The target is the N-terminal domain-containing protein of the testis-expressed protein 13 A-D family, from Boreoeutheria; the sequence here may cover just one domain.

Target sequence: LKPDDPGGGFQHGKVVAFINEKIARHAKGPEFYLENISLSWEETEDKLRAILEDSAVPSKVKEACAWGSLALGLHFTCRQGRFHGHRVQWLQDFAKLHKSDAQALASDVKKLTVQQMENKETAFQLLRQTYANLAEMQKERDLLRWKLLQALGFPRLAPCPVSPPHPLPPFPSSEQV

The site in question is mostly helical, spanning N20 to E35 and A71 to F83, with loop residues at the N-terminus and at I37 and S38. The binder is an antibody Fv with a heavy chain (HC) and a light chain (LC).

Starting design: VH: QVQLVQSGAEVKKPGSSVKVSCKASGGTFDTLKSSWVRQAPGQGLEWMGWIIEFLEITNYAQKFQGRVIITADESSNTAYMELNSLKSEDTAVYYCAKLIQIKVIKGGERYYTNETIWGQGTMVTVSS VL: DIVLTQTPLSLPVSLGDQASISCRSSQSLLDSDGNNKLHWYLQKPGQSPKLLIYKASNRASGVPDRFSGSGSGTDFTLKISRVEAEDLGVYFCSQERSGLGPTFGAGTKLELK

Computed backbone of the complex, before any changes:
Amino acid sequence: LKPDDPGGGFQHGKVVAFINEKIARHAKGPEFYLENISLSWEETEDKLRAILEDSAVPSKVKEACAWGSLALGLHFTCRQGRFHGHRVQWLQDFAKLHKSDAQALASDVKKLTVQQMENKETAFQLLRQTYANLAEMQKERDLLRWKLLQALGFPRLAPCPVSPPHPLPPFPSSEQV
Amino acid sequence: QVQLVQSGAEVKKPGSSVKVSCKASGGTFDTLKSSWVRQAPGQGLEWMGWIIEFLEITNYAQKFQGRVIITADESSNTAYMELNSLKSEDTAVYYCAKLIQIKVIKGGERYYTNETIWGQGTMVTVSS
Amino acid sequence: DIVLTQTPLSLPVSLGDQASISCRSSQSLLDSDGNNKLHWYLQKPGQSPKLLIYKASNRASGVPDRFSGSGSGTDFTLKISRVEAEDLGVYFCSQERSGLGPTFGAGTKLELK
Repeated sequence: LKPDDPGGGFQHGKVVAFINEKIARHAKGPEFYLENISLSWEETEDKLRAILEDSAVPSKVKEACAWGSLALGLHFTCRQGRFHGHRVQWLQDFAKLHKSDAQALASDVKKLTVQQMENKETAFQLLRQTYANLAEMQKERDLLRWKLLQALGFPRLAPCPVSPPHPLPPFPSSEQV
Repeated sequence: QVQLVQSGAEVKKPGSSVKVSCKASGGTFDTLKSSWVRQAPGQGLEWMGWIIEFLEITNYAQKFQGRVIITADESSNTAYMELNSLKSEDTAVYYCAKLIQIKVIKGGERYYTNETIWGQGTMVTVSS
Repeated sequence: DIVLTQTPLSLPVSLGDQASISCRSSQSLLDSDGNNKLHWYLQKPGQSPKLLIYKASNRASGVPDRFSGSGSGTDFTLKISRVEAEDLGVYFCSQERSGLGPTFGAGTKLELK
């Protein structure tokens, strides 16, 4: 264990020094830690119990293994936290990328919406211009027809009435198409 | 995969010190133990010591006791070996070897596997 | 300290031969857990050591089944059933008996005739 490491679970250097001394008191302490680091806690506890119950094992070895099991439990907690931290970081990076993509799409939709509105306004103005021109041509046609009838000598009681221009309805709004 | 990269070759004078680094990278792993072994030119392998990084417990070969200091920085995944009071017979390639633990998910269950990885070696030459 | 004595120190072979390397320990390597704490490594030229056999007889991951280890107590043997070119190099035994620091044998150079 590292003294003064807040992530180590103990914050007092004298406590850490005592624990490390107890683990290192016999080579079996660190060896028990290394041999069991890949096992489940249940398997580790069973192995520790077998050591404690064996009357042929010296007390110094039993103590070193017991303190080694404490360090093993702390390592499992730190290991779990490290692997979860990588998963959290991946999820945070994924969320950031997704948010960035959503913002880009929203900007594109806004741009396309503005362009659509401009296109509709341009089409409407062109339609109104065409409609106005058509009305003017109809008025001109009717006037020329009246002059032609006068030139052929057909009787008229009053000046030829000019038909009103045929108005076209305004271009339909976006709801129609 | 996990790879170990050691610091570059060094030329030292007798009586000085050398500190060799060994950085592990390439994935998600825990370093359980870092060991240092040297090999003099044309000679066999000679164990110098190890550190169990989480425990900060060291074990040094008797030959190097008092001259070797093995440390580790868990945040950088780097182990260090410092050899003091260098002599010409300390000229050797210095290897680090790390026992690492990798989490493997198989069939929805978590397993931990241990693997020993060696660094490329660091040539240290001690000459006057 | 536990002394490991390897024989032979040099082993010339032809490809396809069977090779056998002995490692003798000055003390028993049988630990209280019933395991022999004897390991075998291969070091190819210019490379770091690579674990082949752990606890006397168990092959490490990725090691071909032409490698086998045997023995107990003080006498251990590494066998290669059919030597391939990639098997050439220096073989070391090592021990990690509880309560003692690891030591290594002097090595056995496996080389072509």

Numbering runs sequentially along each chain. Binder residues carry HC or LC, and unprefixed residues belong to the target. Each round makes one or more swaps in the baseline, the best design so far. All structures and binding effects here are computed, and none is measured.

## Round 1

What is the verdict on HC F54L, LC S32N and LC D33F: tighter, looser or the same predicted binding?

Prediction: Looser. The swaps remove an aromatic ring from CDR-H2 and, in CDR-L1, lengthen a polar side chain and replace an acid with a ring. Neither the starting design nor this variant has a reliable placement on the target, so no contacts explain the drop. The start remains the baseline.

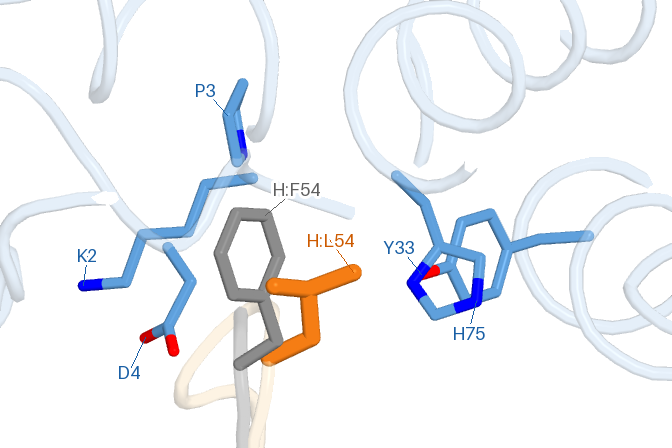
HC F54L near target K2, P3, D4, Y33 and H75, with the old binder overlaid on the new pose; old side chains are gray, new ones orange and target residues blue. Here and below, any dashes link polar atoms that lie close in one sampled model; only those that persist from model to model count as bonds in the text.

## Round 2

Are HC I52F, HC I57V and HC N114D tolerated without loss of predicted affinity?

Prediction: No, affinity is lost. One CDR-H2 isoleucine grows, another shrinks, and CDR-H3 gains a negative charge. The binding geometry stays uncertain, and the swaps are dropped.

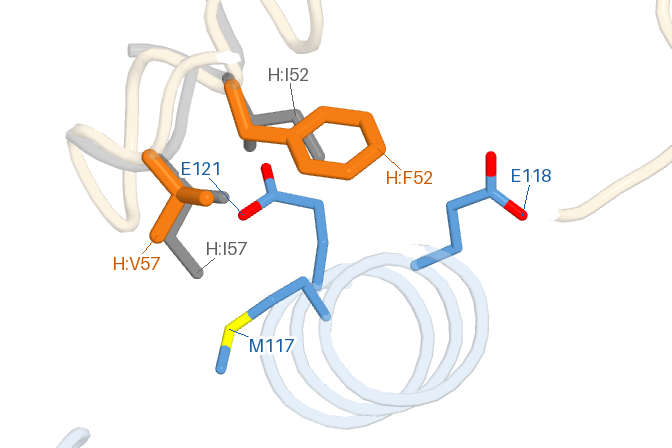
HC I52F and HC I57V near target M117, E118 and E121, with the old binder overlaid on the new pose.

## Round 3

Quickly, do HC I57A, HC Y112S and LC S98D improve modelled binding?

Prediction: No, it gets worse. Both heavy-chain swaps strip away packing surface, in CDR-H2 and CDR-H3, while CDR-L3 gains an acid. With no trustworthy pose, the cause is unknown, and the baseline stands.

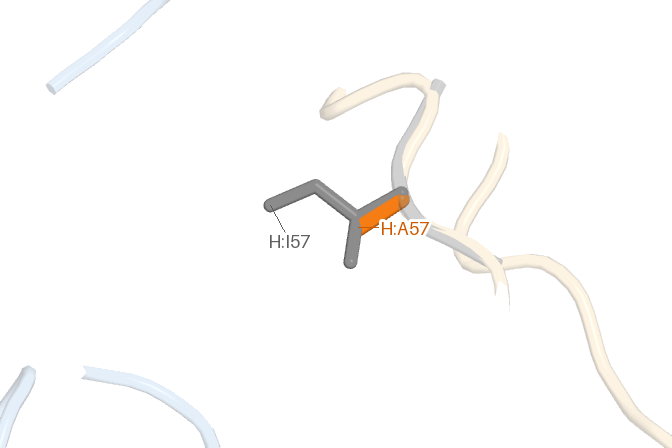
HC I57A, with the old binder overlaid on the new pose and no target residue near enough to draw.

## Round 4

Tighter, looser or the same: what do we expect from HC L32P, HC K33R and HC F54W?

Prediction: Looser. CDR-H1 receives a backbone-restricting proline and a different positive side chain, and the CDR-H2 ring gets larger. The antibody still finds no convincing placement, so we keep the start.

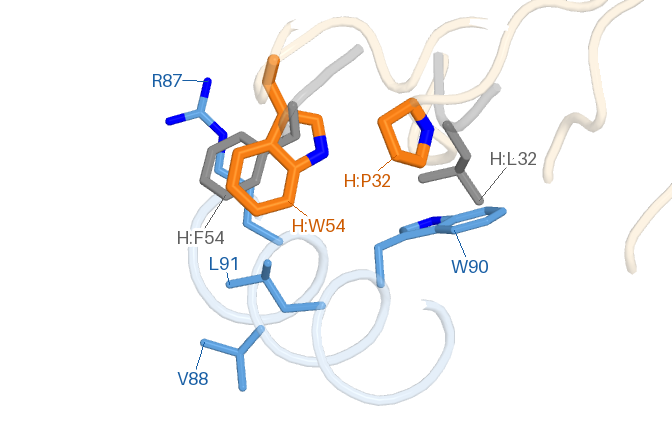
HC F54W and HC L32P near target R87, V88, W90 and L91, with the old binder overlaid on the new pose.

## Round 5

Does predicted affinity survive HC I52N, HC F54I and HC L99V?

Prediction: No, it falls. CDR-H2 becomes more polar and loses its ring, and a CDR-H3 leucine is shortened. There are again no dependable contacts to compare, and nothing is carried forward.

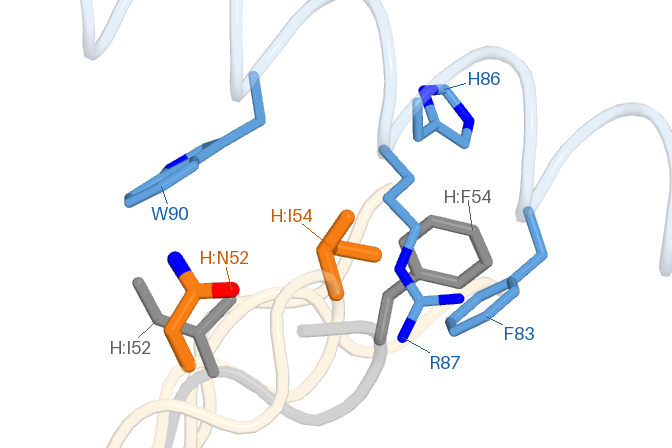
HC F54I and HC I52N near target F83, H86, R87 and W90, with the old binder overlaid on the new pose.

## Round 6

Do HC L32R, HC Y112D and LC S98G make the modelled antibody bind better?

Prediction: No, it binds worse. Charges replace a leucine in CDR-H1 and a tyrosine in CDR-H3, and glycine gives CDR-L3 more freedom. The pose is too uncertain to supply a reason. The baseline is unchanged.

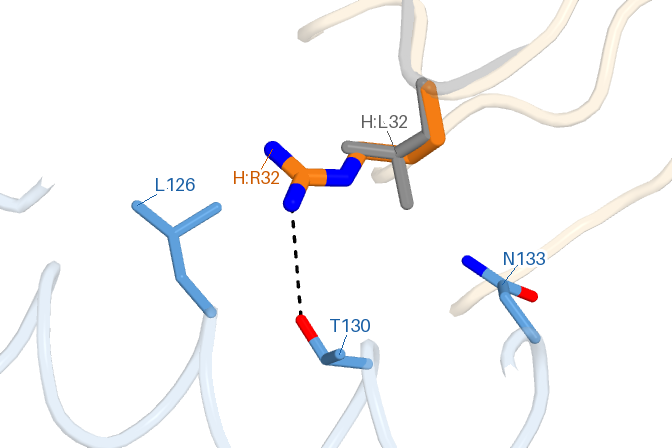
HC L32R near target L126, T130 and N133, with the old binder overlaid on the new pose.

## Round 7

Your verdict on HC F54L, HC L99Y and LC S32R: is predicted binding tighter, looser or the same?

Prediction: Looser. CDR-H2 gives up a ring, CDR-H3 gains one, and CDR-L1 gains a positive charge. Without a settled interface we cannot single out any of them, and all are discarded.

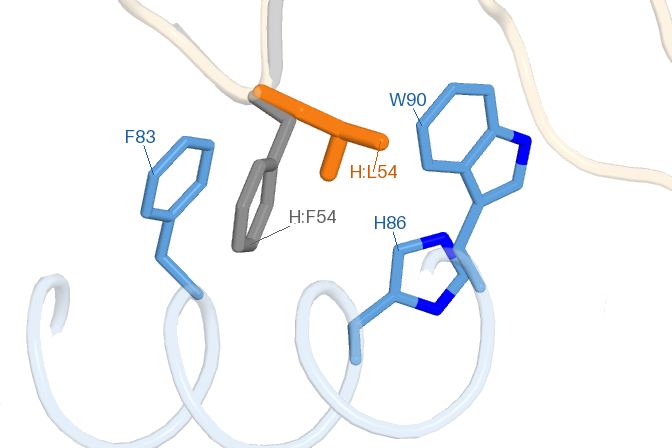
HC F54L near target F83, H86 and W90, with the old binder overlaid on the new pose.

## Round 8

Are HC D30E, HC Q101N and LC S98P tolerated without loss of predicted affinity?

Prediction: Yes, and affinity even improves. Where the start has no reliable pose, this variant has one we can read. HC E30 in CDR-H1 forms salt bridges with R79 and R82, and both hydrogen-bonds to and rests against H75. HC N101 in CDR-H3 lies against I37 and hydrogen-bonds to S38 and R79. LC P98 in CDR-L3 sits against E31.

Glutamate reaches one carbon farther than aspartate, which may help it meet both arginines. The shorter amide may suit the space beside S38, and proline may steady its loop. Since the swaps arrive together, none can claim the gain alone. All three enter the new baseline.

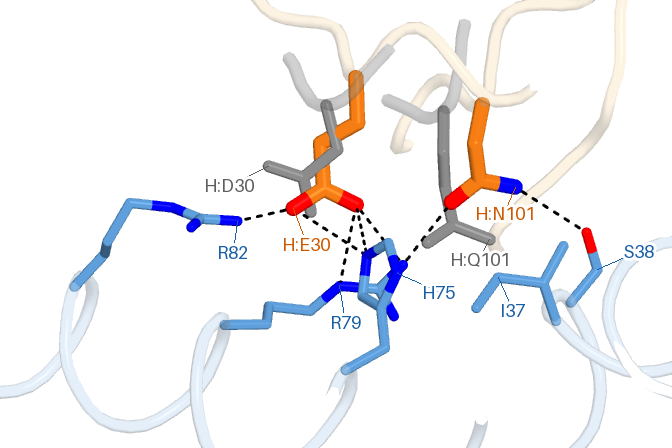
HC Q101N and HC D30E with target I37, S38, H75, R79 and R82.

## Round 9

Does HC F54L, by itself, improve modelled binding?

Prediction: No, binding is worse. In the baseline, the HC F54 ring of CDR-H2 nestles against Y33, L74, H75 and C78, touching both helical stretches of the site. With leucine, the pose becomes unreliable. Leucine is also hydrophobic, so the likely lesson is that this patch needs the size and flat face of a ring. HC F54 stays.

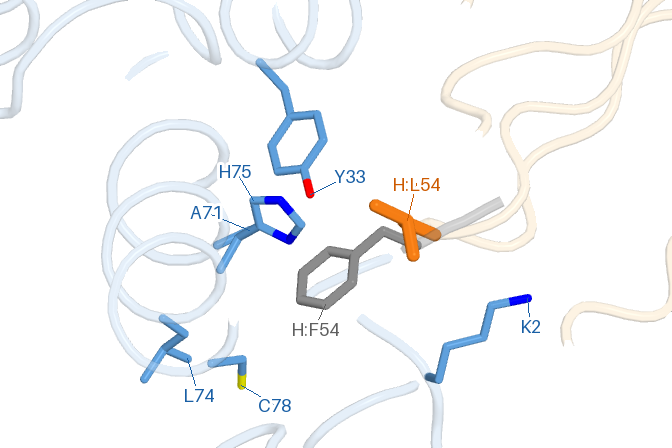
HC F54L with target K2, Y33, A71, L74, H75 and C78.

## Round 10

What about HC L32I: tighter, looser or the same in the model?

Prediction: Looser. HC L32 in CDR-H1 makes hydrophobic contact with L34 and I37, while the isoleucine variant has no dependable pose. The two side chains have identical atoms, but isoleucine branches closer to the backbone. That suggests shape matters here, either for the contact or for the loop's conformation. We keep leucine.

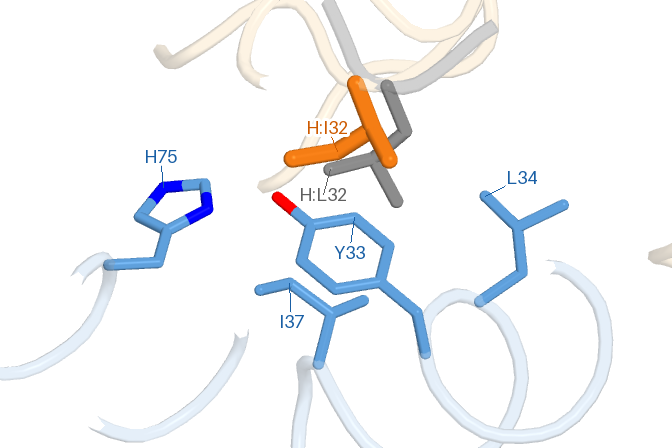
HC L32I with target Y33, L34, I37 and H75.

## Round 11

Can the design take HC E56W without losing predicted affinity?

Prediction: Yes, and affinity rises. At this CDR-H2 position, glutamate rests against K2 alone, whereas tryptophan covers both L1 and K2. An acid might seem the natural partner for lysine, but the baseline shows no salt bridge between them. A broad ring can plausibly make better use of the leucine and the lysine's carbon chain.

The neighbors adjust too. HC L55 takes over contact with P30 from HC I52 and loses a backbone hydrogen bond to N20. HC W56 joins the baseline.

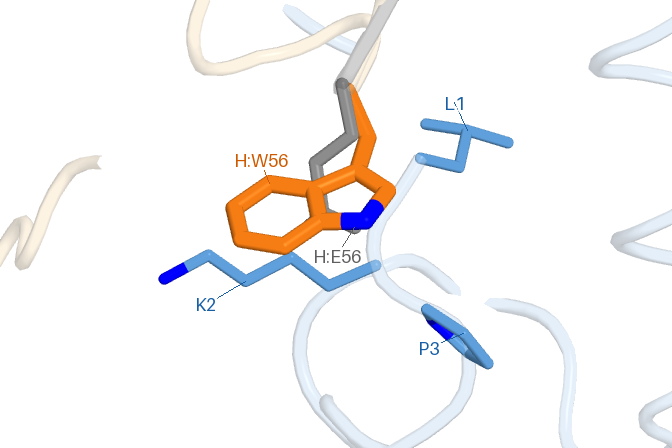
HC E56W with target L1, K2 and P3.

## Round 12

Does HC W56L make the modelled antibody bind better?

Prediction: No, it binds worse. Leucine keeps the contact with K2 but misses L1, and HC L55 comes away from P30. A new salt bridge from HC E74 to K2 is not enough to compensate. Both glutamate and leucine fail to reach L1, which suggests that tryptophan's breadth counts for more than hydrophobicity alone. HC W56 remains.

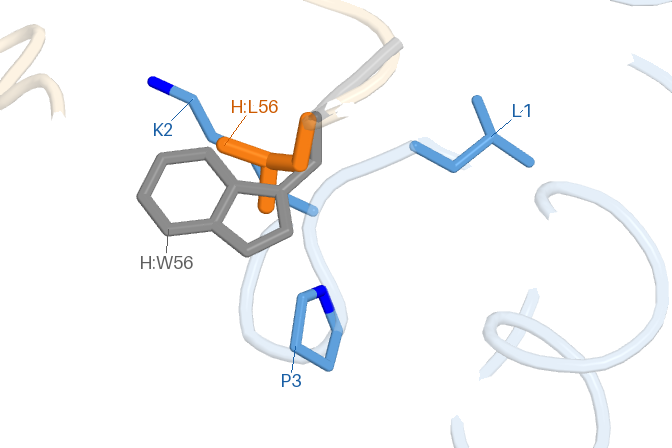
HC W56L with target L1, K2 and P3.

## Round 13

What is the verdict on HC I57L, HC T113H and HC T116Y: tighter, looser or the same predicted binding?

Prediction: Tighter. In CDR-H2, HC I57 touches I23 and A24, while HC L57 touches A24 and P30, shifting along the same nonpolar surface. In CDR-H3, HC 113 only grazes S38 as either threonine or histidine, and HC 116 has no persistent target contact before or after.

Meanwhile, LC K37 loses a salt bridge with E35 and ends up near the like-charged K28, which looks unfavorable. The contacts therefore do not clearly explain the gain. The leucine might fit better, or the CDR-H3 swaps might act indirectly on their loop. All three are carried forward.

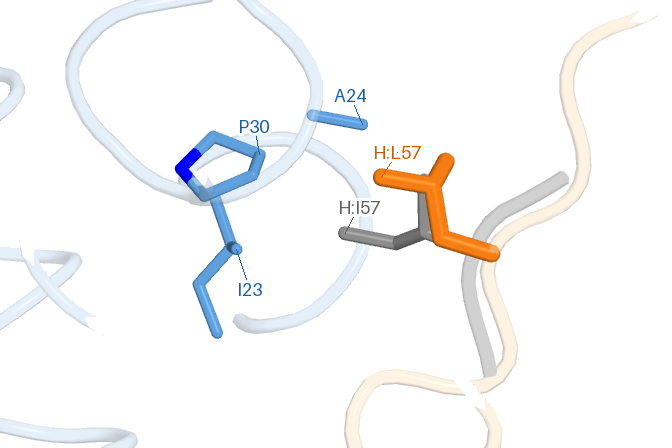
HC I57L with target I23, A24 and P30.

## Round 14

Is HC L32Y tolerated without loss of predicted affinity?

Prediction: No, the loss is large. In the current baseline, HC L32 touches I37. Tyrosine keeps that contact, adds H75 and hydrogen-bonds to R79, which sounds like progress until we look at the rest of the interface.

HC N101 loses both its contact with I37 and its hydrogen bond to R79, and HC F54 loses a backbone-to-backbone hydrogen bond with L1. The larger ring probably competes with HC N101 and shifts the fit. Together with the isoleucine result, this points to a position particular about both size and shape. Leucine stays.

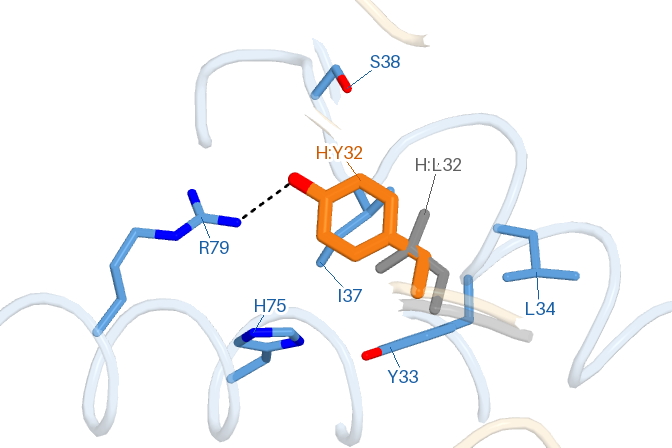
HC L32Y with target Y33, L34, I37, S38, H75 and R79.

## Round 15

Do HC K33F, LC S32E and LC D33N improve modelled binding?

Prediction: No, it becomes far worse. In the baseline, HC K33 of CDR-H1 lies against L34. In CDR-L1, LC S32 brushes K28 and LC D33 sits near the like-charged E31.

On paper each swap is attractive: a ring beside a leucine, an acid near a lysine, and a repulsion removed. Yet the variant has no reliable pose, and the old contacts cannot tell us which swap is responsible. None is kept.

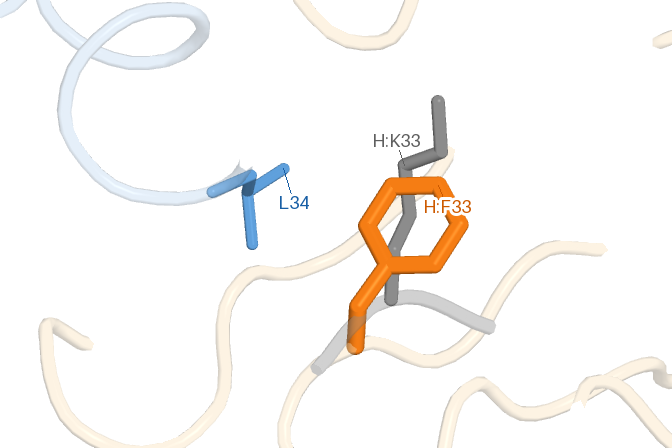
HC K33F with target L34.

## Round 16

Tighter, looser or the same: what do we expect from HC E30D, HC T58A and HC Y112E?

Prediction: Much looser. The variant no longer has a credible placement. In the baseline, HC E30 engages H75, R79 and R82. HC Y112 in CDR-H3 lies against S38 and R79, with a backbone hydrogen bond to S38, while HC T58 in CDR-H2 makes no lasting contact.

Aspartate may be too short for the arginine pair, and glutamate cannot reproduce tyrosine's flat surface. Both are plausible causes, but neither is tested alone. The baseline holds.

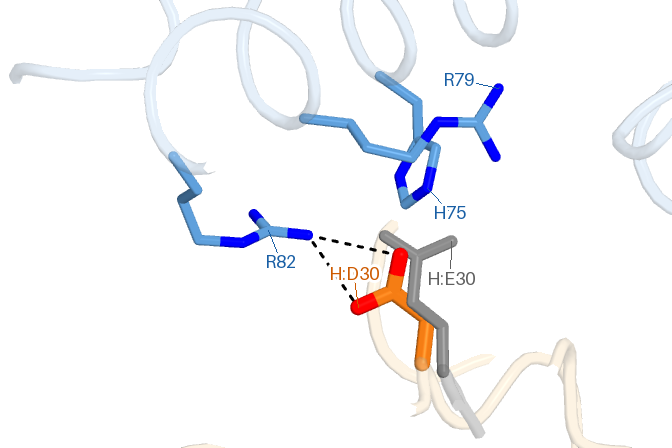
HC E30D with target H75, R79 and R82.

## Round 17

Does predicted affinity survive HC I52T, HC L99Y and LC P98I?

Prediction: No, it falls sharply. In the baseline, HC I52 in CDR-H2 meets Y33 and L34, HC L99 in CDR-H3 just reaches L34, and LC P98 rests on E31. After the swaps, the pose cannot be trusted. Threonine may weaken a hydrophobic contact, tyrosine may crowd its surroundings, and losing proline may loosen CDR-L3, but we cannot separate these effects. The swaps are dropped.

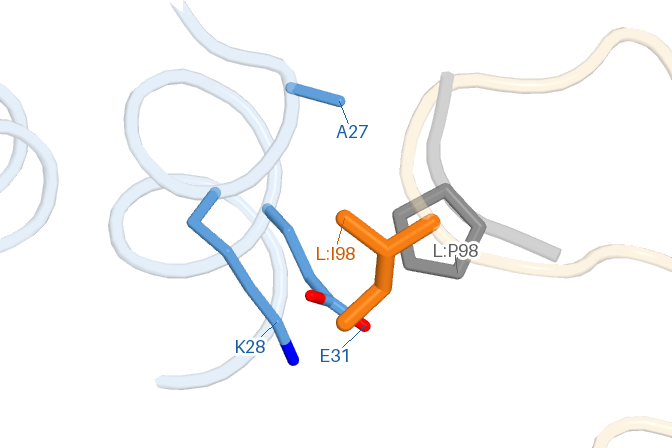
LC P98I with target A27, K28 and E31, with the variant overlaid on the earlier design's pose.

## What the target wants

The best design overall comes from round 13. It carries HC D30E, HC E56W, HC I57L, HC Q101N, HC T113H, HC T116Y and LC S98P. Its predicted binding is far better than the start's, though confidence in the modelled interface is only moderate.

Final design: VH: QVQLVQSGAEVKKPGSSVKVSCKASGGTFETLKSSWVRQAPGQGLEWMGWIIEFLWLTNYAQKFQGRVIITADESSNTAYMELNSLKSEDTAVYYCAKLINIKVIKGGERYYHNEYIWGQGTMVTVSS VL: DIVLTQTPLSLPVSLGDQASISCRSSQSLLDSDGNNKLHWYLQKPGQSPKLLIYKASNRASGVPDRFSGSGSGTDFTLKISRVEAEDLGVYFCSQERPGLGPTFGAGTKLELK

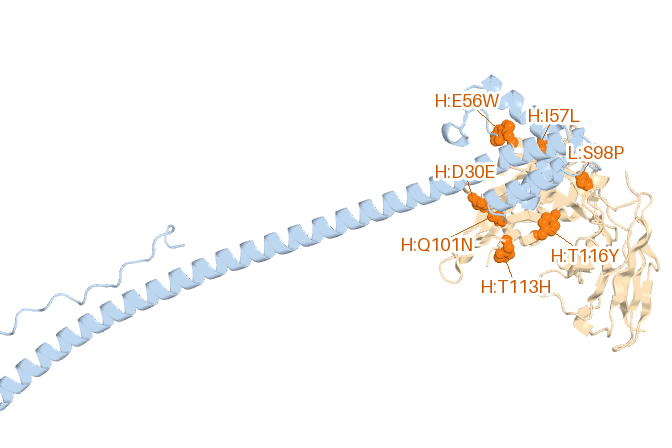
The whole final complex, with the target pale blue, the binder pale orange and side chains that differ from the start as orange spheres.

The predictions favor a hydrophobic CDR-H2 at the center of the interface. Single swaps support phenylalanine at HC 54, against Y33, L74, H75 and C78, and tryptophan at HC 56, over L1, K2 and P3. HC I52, HC L55 and HC L57 extend the nonpolar contact across I23, A24, P30, Y33 and L34, and the backbones of HC F54 and HC L55 hydrogen-bond with L1. In CDR-H1, leucine is the preferred residue at HC 32, beside I37.

Around this core, the predictions favor polar partners, though the evidence comes from contacts and combined swaps. A long acid at HC 30 meets H75, R79 and R82. A short amide at HC 101 and a tyrosine at HC 112 engage S38 and R79, and HC N114 adds a hydrogen bond to S38. The light chain sets LC P98 against E31 and makes salt bridges from LC D31 to K28, LC K37 to E31 and LC K55 to E35, although some like charges remain close together.

The predictions argue against replacing the rings at HC 54 or HC 56 with leucine, against early branching or extra bulk at HC 32, and against adding a contact at the expense of the hydrogen bonds already in place.